# Designing a minibinder against an Hpt domain protein

The target is an Hpt domain protein from Paraburkholderia.

Target sequence: MMVPWKRPVFGSAVEADSLQERIDVLALGDPAVAQDVTSTLINTNCATLLYMTTAWENKDWDSLGRAAHRLAGSVSMLQCTGEIGLAVRLERAALEHDTSALATLLPVVMESVARLNDRLGALLT

Starting binder, the first template: MTEEERERIRREVERIVEELREDGGLTPRVREIFDLFLEAAEDGNDDLMKILRKLLERLRERYRR

Predicted structure:
Amino acid sequence: MMVPWKRPVFGSAVEADSLQERIDVLALGDPAVAQDVTSTLINTNCATLLYMTTAWENKDWDSLGRAAHRLAGSVSMLQCTGEIGLAVRLERAALEHDTSALATLLPVVMESVARLNDRLGALLT
Amino acid sequence: MTEEERERIRREVERIVEELREDGGLTPRVREIFDLFLEAAEDGNDDLMKILRKLLERLRERYRR
């Protein structure tokens, strides 16, 4: 795989789609572990998005906040700064019961995570 | 996963991290993974807890050599 020969030195801002490199660092260069991490993150993110949708439909702001917190944890593994920021903002809006902010943020968060899952899926063999 | 299994995994991870700390192997990398584990445990994210425990086990084995 060509990408491992260009392994980034973390500690610098690598903002291009180096998602595979971030996963490879987590997996300590073990391809089987990298696949496990990737598939686990996809599944966790999908479950969290469904939980968020259900919480929104039920006007269950506490559950929505917990879902946003869970999402922030998942995307933090990959150091996805943009997605982390969105998840944290969504969690805060839920805790404050700021329904106007929630209505604005939720579609943005869901689209951002769906795109991340598409990128993760492209890494599976 | 049952609450008993979660508690067992949490204790195992804490033991791994403590062993790394005692051996001088509590690197920023280990600390980052441990922080993520604690967040996953707080969130009840069993799948992430399991994979993060596995990563910490691998780090402990590499540090021993």
């Amino acid at each position: 795989m060509m990408v491992p020969w260009k392994r980034p030195v973390f500690g610098s801002a690598v903002e291009a789609d180096s998602l595979q490199e971030r996963i490879d660092v987590l997996a300590l260069g073990d391809p089987a572990v990298a696949q496990d991490v990737t598939s686990t993150l996809i599944n966790t993110n999908c479950a969290t998005l469904l939980y968020m949708t259900t919480a929104w439909e039920n006007k269950d702001w506490d559950s929505l906040g917990r879902a946003a917190h869970r999402l922030a944890g998942s995307v933090s593994m990959l150091q996805c700064t943009g997605e982390i920021g969105l998840a944290v903002r969504l969690e805060r809006a839920a805790l404050e019961h700021d329904t106007s902010a929630l209505a604005t943020l939720l579609p943005v968060v869901m689209e951002s995570v769906a795109r991340l899952n598409d990128r993760l899926g492209a890494l599976l063999t | 996963m049952t609450e008993e299994e979660r508690e067992r995994i949490r204790r195992e991870v804490e033991r791994i991290v403590e062993e790394l700390r005692e051996d001088g192997g509590l690197t920023p990398r280990v600390r980052e993974i441990f922080d993520l584990f604690l967040e996953a445990a707080e969130d009840g994210n069993d799948d992430l807890m399991k994979i993060l425990r596995k990563l910490l086990e691998r780090l402990r084995e590499r540090y021993r050599r």

All structures and binding outcomes here are computed predictions, untested by experiment.

## Variant 1: Asp43Ala, Asn45Phe, Glu57Arg, Leu59Ala

After these mutations, predicted affinity is about level with the template's. Ala43 gives up a hydrogen bond to target His69, and Ala59 loses target Leu28. However, Phe45 settles against target Thr44 and Arg70, and a shift in pose brings binder Ile33 onto target Val25 and Leu26. Arg57 makes no lasting contact. Gains plausibly offset losses, and the template is unchanged.

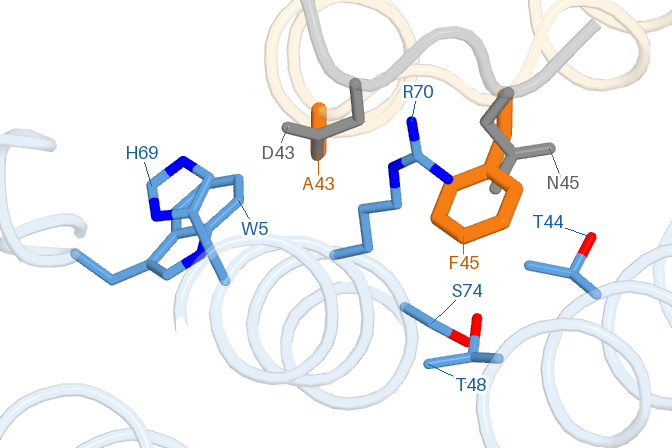
Asn45Phe and Asp43Ala near target Thr44, His69 and Arg70, with old side chains gray, new ones orange and target residues blue. In every panel, a dashed line is a polar contact in that particular model; the text counts only contacts that most of the models share.

## Variant 2: Ile51Lys, Arg58Phe, Arg62Val

This variant's predicted binding is weaker than the template's. In helix 3 of the template, Ile51 rests on target Asp36 and Val37, Arg58 forms a salt bridge with target Asp30, and Arg62 hydrogen-bonds to the backbone of target Leu28. Phenylalanine and valine cannot supply those polar links, though the variant has no reliable pose to confirm the cause. It is set aside.

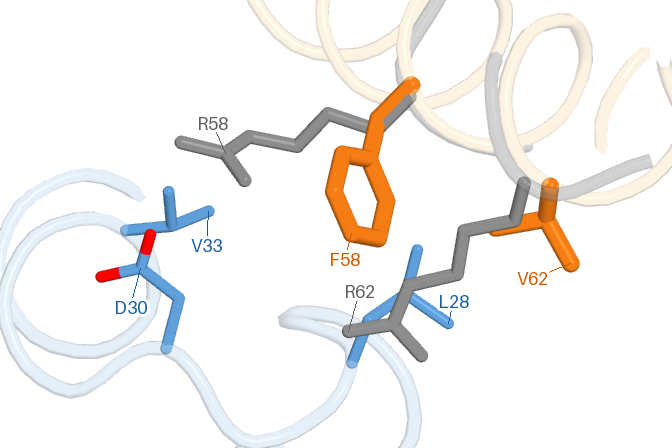
Arg58Phe and Arg62Val, overlaid on the template's pose, near target Leu28, Asp30 and Val33.

## Variant 3: Asp43Asn, Asn45Asp, Leu55Tyr

Carrying these mutations, the design is expected to bind more weakly, so the template stays. The new pose is uncertain. Asn43 removes a negative charge beside target His69 and Arg70, Asp45 adds one in the adjoining loop, and Tyr55 adds bulk where leucine grazes target Leu26, Ala27 and Val33. Their effects cannot be separated.

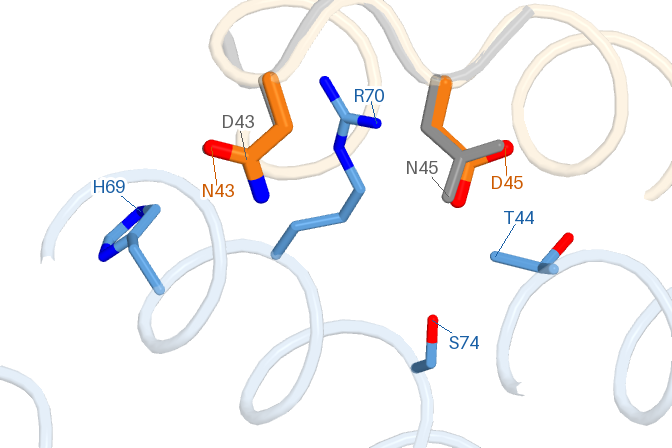
Asp43Asn and Asn45Asp, overlaid on the template's pose, near target Thr44, His69 and Arg70.

## Variant 4: Leu59Gln

After Leu59Gln, the binder shows a predicted loss in affinity. Leu59 in helix 3 lies against target Leu28, and a polar amide presumably serves this hydrophobic contact less well in the present template. The variant cannot be placed with confidence and is dropped.

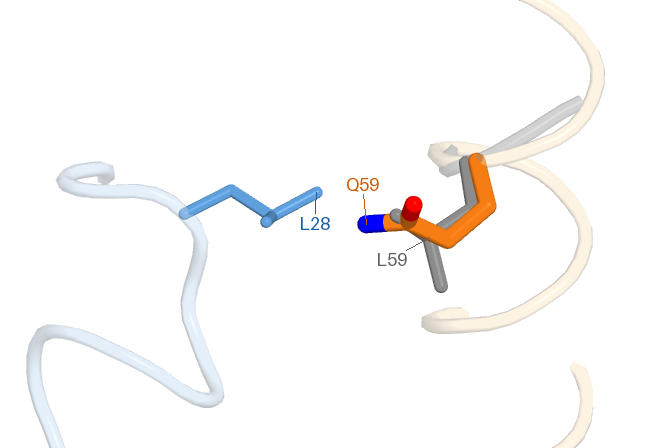
Leu59Gln, overlaid on the template's pose, beside target Leu28.

## Variant 5: Glu39His

For the Glu39His variant, modelled binding is far stronger than the template's. Glu39 in helix 2 has no steady partner, whereas histidine hydrogen-bonds to target His69 and packs against both that residue and target Gly73. Glycine's lack of a side chain probably leaves room for the flat ring. Binder Leu55 and Arg58 also gain packing on target Val37 and Asp30, respectively. This variant becomes the template.

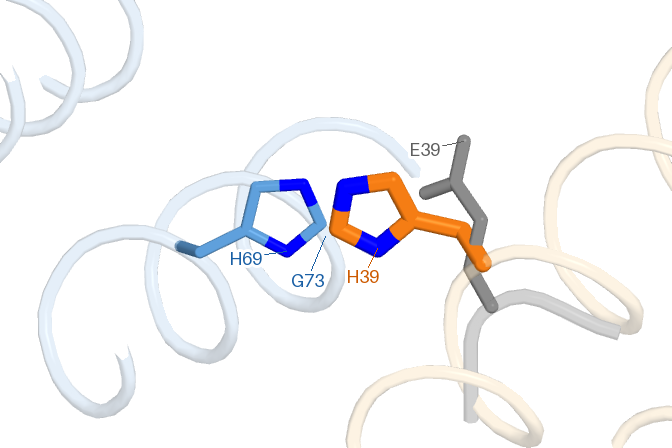
Glu39His beside target His69 and Gly73.

## Variant 6: Asp43Ala, Ile51Leu, Arg62Ala

With these mutations, the design is predicted to be a far weaker binder. Leu51 keeps isoleucine's contacts with target Asp36, Val37 and Thr40, so suspicion falls on the alanines. Ala62 no longer reaches target Leu28, and target His69 loses its hydrogen bonds to binder positions 43 and 39. Binder Leu55 also loses packing. The template is retained.

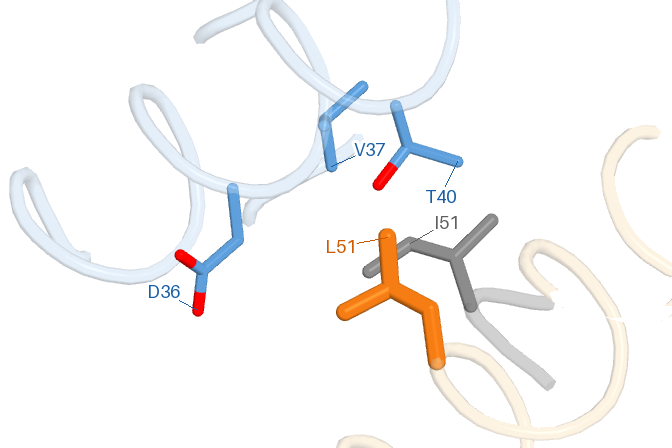
Ile51Leu beside target Asp36, Val37 and Thr40.

## Variant 7: Phe34Tyr, Leu36Val, Leu59Gln

After these mutations, computed affinity roughly matches the template's. The shorter Val36 keeps target Met77 but loses Ser76, Gln59 only brushes target Leu28, and Tyr34 has no steady partner. The pose shifts, separating binder His39 from target His69 and Gly73. New hydrophobic contacts may compensate, as binder Val30 and Ile33 meet target Leu28. None of the mutations is kept.

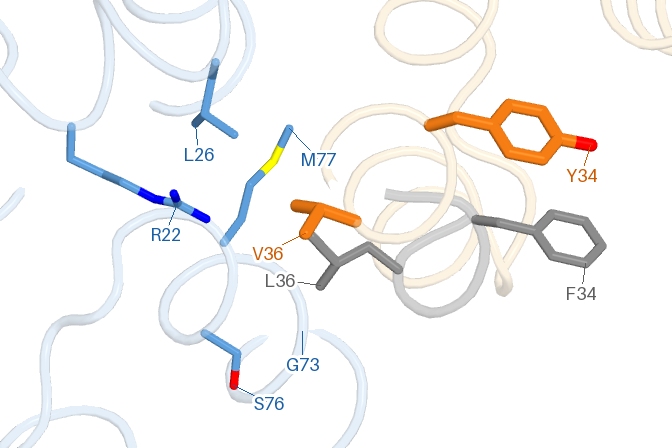
Leu36Val and Phe34Tyr with target Leu26, Ser76 and Met77.

## Variant 8: Leu36Lys, Asn45Phe, Arg62Tyr

Here, predicted binding is far weaker than the template's, and no dependable pose emerges. Lys36 puts a charge where leucine covers target Ser76 and Met77. Phe45 cannot reproduce asparagine's hydrogen bond to target Thr44, and Tyr62 replaces the arginine lying on target Leu28. Any of these could contribute, and all are discarded.

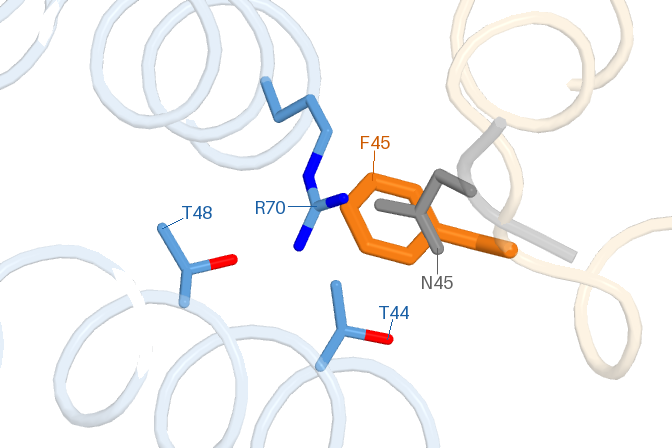
Asn45Phe near target Thr44, Thr48 and Arg70.

## Variant 9: Arg62Trp

Carrying Arg62Trp, the design is expected to bind far more weakly. Arginine rests against target Leu28, but tryptophan finds no stable contact, perhaps because its rigid ring cannot follow the path of the flexible chain. The effect reaches helix 2, where binder Leu36 leaves target Ser76, binder His39 leaves target Gly73, and binder Asp43 loses its hydrogen bond to target His69. The template keeps arginine.

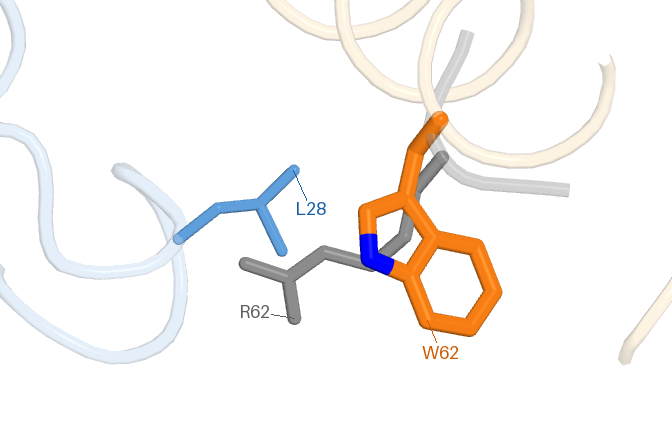
Arg62Trp near target Leu28.

## Variant 10: Asn45Asp, Ile51Leu, Leu59Gln

After these mutations, the binder shows a predicted gain in affinity. Asp45 preserves the hydrogen bond to target Thr44, and its negative charge adds a salt bridge with target Arg70. Leu51, branching farther from the backbone than isoleucine, extends its packing to target Met77. These gains apparently outweigh Gln59's faint contact with target Leu28 and the loss of a backbone hydrogen bond from binder Asp43 to target Arg70.

All three mutations enter the template. Each also appears in an earlier variant that fares poorly, so a mutation must be judged together with the sequence around it.

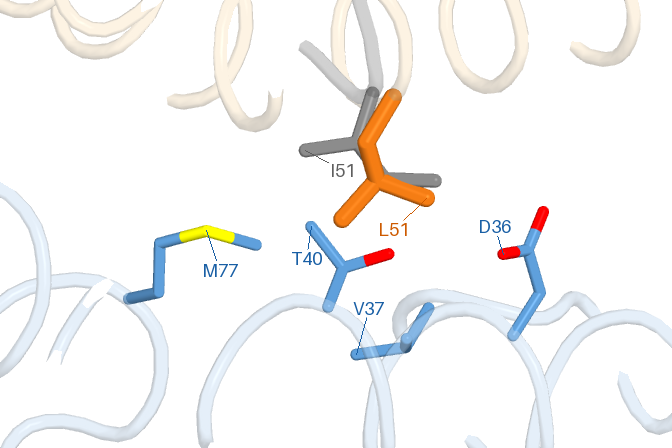
Ile51Leu beside target Asp36, Val37, Thr40 and Met77.

## Variant 11: Glu32Ile, Leu48Ile, Leu51Gln, Gln59Val

This variant's modelled binding is far weaker than the template's, and its placement is unresolved. Binder Leu48 and Leu51 both touch target Met77, so reshaping one and making the other polar may disrupt a hydrophobic cluster. Glu32 and Gln59 make only glancing contacts in the template, but their replacement could also matter. The template stands.

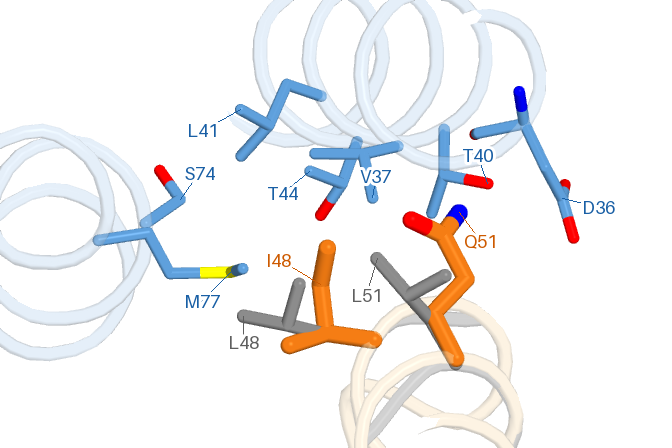
Leu51Gln and Leu48Ile, overlaid on the template's pose, near target Val37, Thr40, Ser74 and Met77.

## Variant 12: Arg29Gln, His39Glu, Leu51Val

With these mutations, the design is predicted to be a weaker binder. Glu39 hydrogen-bonds to target His69 but lacks the ring's packing, and the smaller Val51 falls short of target Met77. In the shifted pose, binder Asp43 also loses target His69. Fresh contacts, including those of Gln29 with target Leu26 and the Met77 backbone, seem insufficient to compensate. The variant is not adopted.

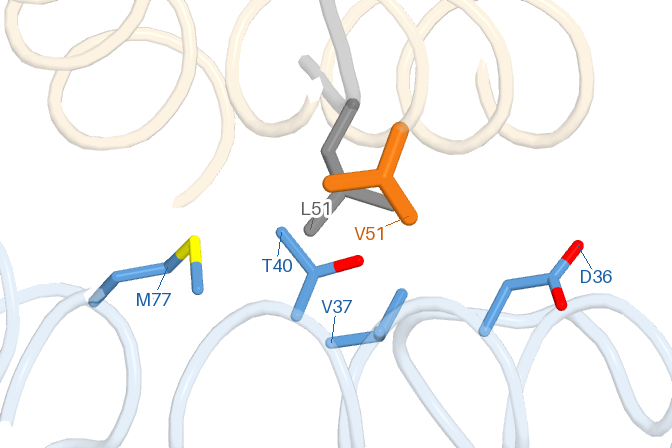
Leu51Val with target Asp36, Val37, Thr40 and Met77.

## Variant 13: Glu42Met, Asp45Asn, Leu48Asn, Arg62Val

After these mutations, predicted affinity falls sharply, and the template is kept. With no trustworthy pose, only the old contacts offer clues. Asn45 lacks the charge that pairs with target Arg70, and Asn48 puts a polar group where leucine meets target Ser74 and Met77. Val62 may be too short to reach target Leu28, while Met42 alters a marginal contact with target His69.

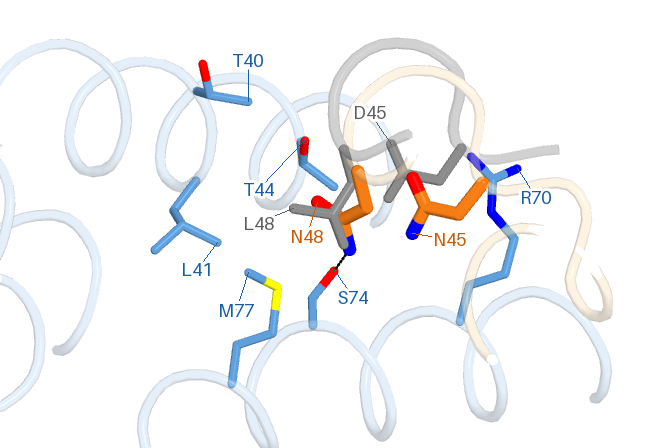
Leu48Asn and Asp45Asn near target Thr44, Arg70, Ser74 and Met77.

## Variant 14: Leu36Asp, His39Gln, Asp47Gln, Leu52Tyr

For this variant, computed binding is far weaker than the template's, with no clear binding geometry. Of the leucines around target Met77, one becomes charged and another becomes a bulky aromatic. Gln39 also removes the ring lying on target His69 and Gly73. These are likelier causes than Asp47Gln, at a position that merely skims target Thr40, but none is isolated. The template is unchanged.

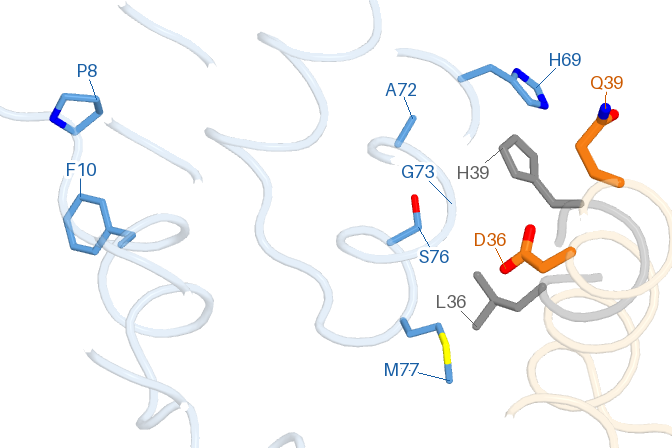
His39Gln and Leu36Asp near target His69, Gly73, Ser76 and Met77.

## Variant 15: Arg29Leu, Glu42Asp, Asp43Ala, Lys54Arg

Carrying these mutations, the design is expected to bind more strongly. Leu29 gives target Val25 a hydrophobic partner, and Arg54 maintains lysine's salt bridge with target Asp36. Ala43 still touches target Arg70 but gives up aspartate's hydrogen bonds. Asp42 now bonds to target His69, which may make the alanine affordable.

Binder His39 loses its hydrogen bond to the target His69 side chain and gains one to the backbone of target Gly73. Binder Glu32 adds a salt bridge with target Arg22 and a hydrogen bond to target Gln79. The gain belongs to the mutations as a group, and all pass into the template.

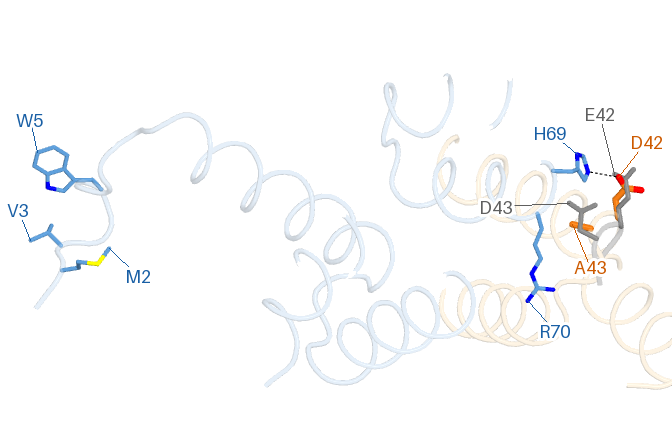
Asp43Ala and Glu42Asp near target Trp5, His69 and Arg70.

## Variant 16: Leu48Pro

After Leu48Pro, the binder shows a large predicted loss in affinity and cannot be positioned reliably. Proline removes the side chain that covers target Ser74 and Met77, and its constrained backbone may also disturb helix 3. The template keeps leucine.

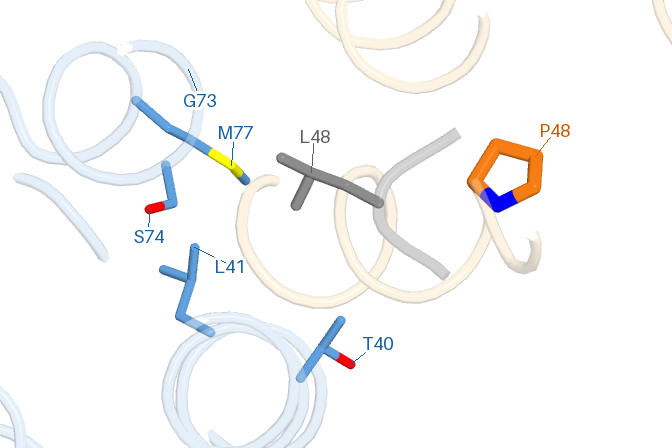
Leu48Pro, overlaid on the template's pose, near target Leu41, Ser74 and Met77.

## The resulting design

The best design overall is variant 15, which is predicted to bind far more strongly than the starting binder and has a confidently modelled interface. It carries Arg29Leu, Glu39His, Glu42Asp, Asp43Ala, Asn45Asp, Ile51Leu, Lys54Arg and Leu59Gln.

Final sequence: MTEEERERIRREVERIVEELREDGGLTPLVREIFDLFLHAADAGDDDLMKLLRRLLERQRERYRR

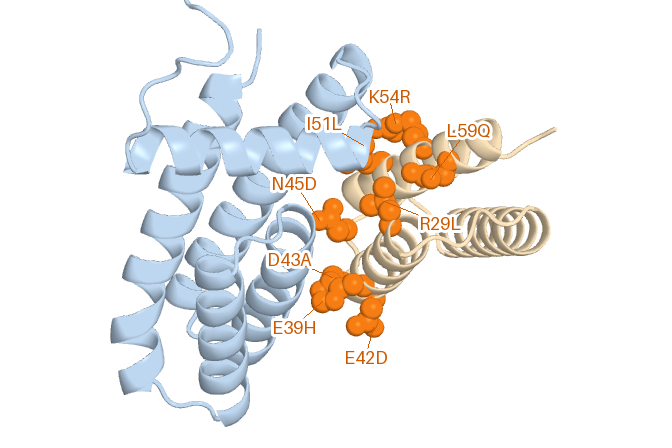
The whole final complex, with the target pale blue, the binder pale orange and side chains that differ from the start as orange spheres.

## What this target wants from a binder

The predictions favor a hydrophobic center, with binder leucines 36, 48, 51 and 52 gathered around target Met77. Binder Leu29, Ile33 and Leu55 extend this nonpolar surface over target Val25, Leu26 and Val37. The best-supported single choice is histidine at binder position 39, which combines packing and hydrogen bonding at target His69 and Gly73.

Around that center, the predictions favor complementary polar groups. Acidic residues at binder positions 32, 42 and 45 meet target Arg22, His69 and Arg70, respectively, while arginines at binder positions 54 and 58 pair with target Asp36 and Asp30. Binder Arg62 lies against target Leu28, and every variant that replaces it fares worse.

The clearest things to avoid in the binder are proline at 48 and tryptophan at 62, each strongly disfavored on its own. Charged or polar replacements for the central leucines also look unfavorable, although that evidence comes from combined mutations. Alanine at 43 and glutamine at 59 depend on context, and the predictions accept them in designs that gain contacts elsewhere.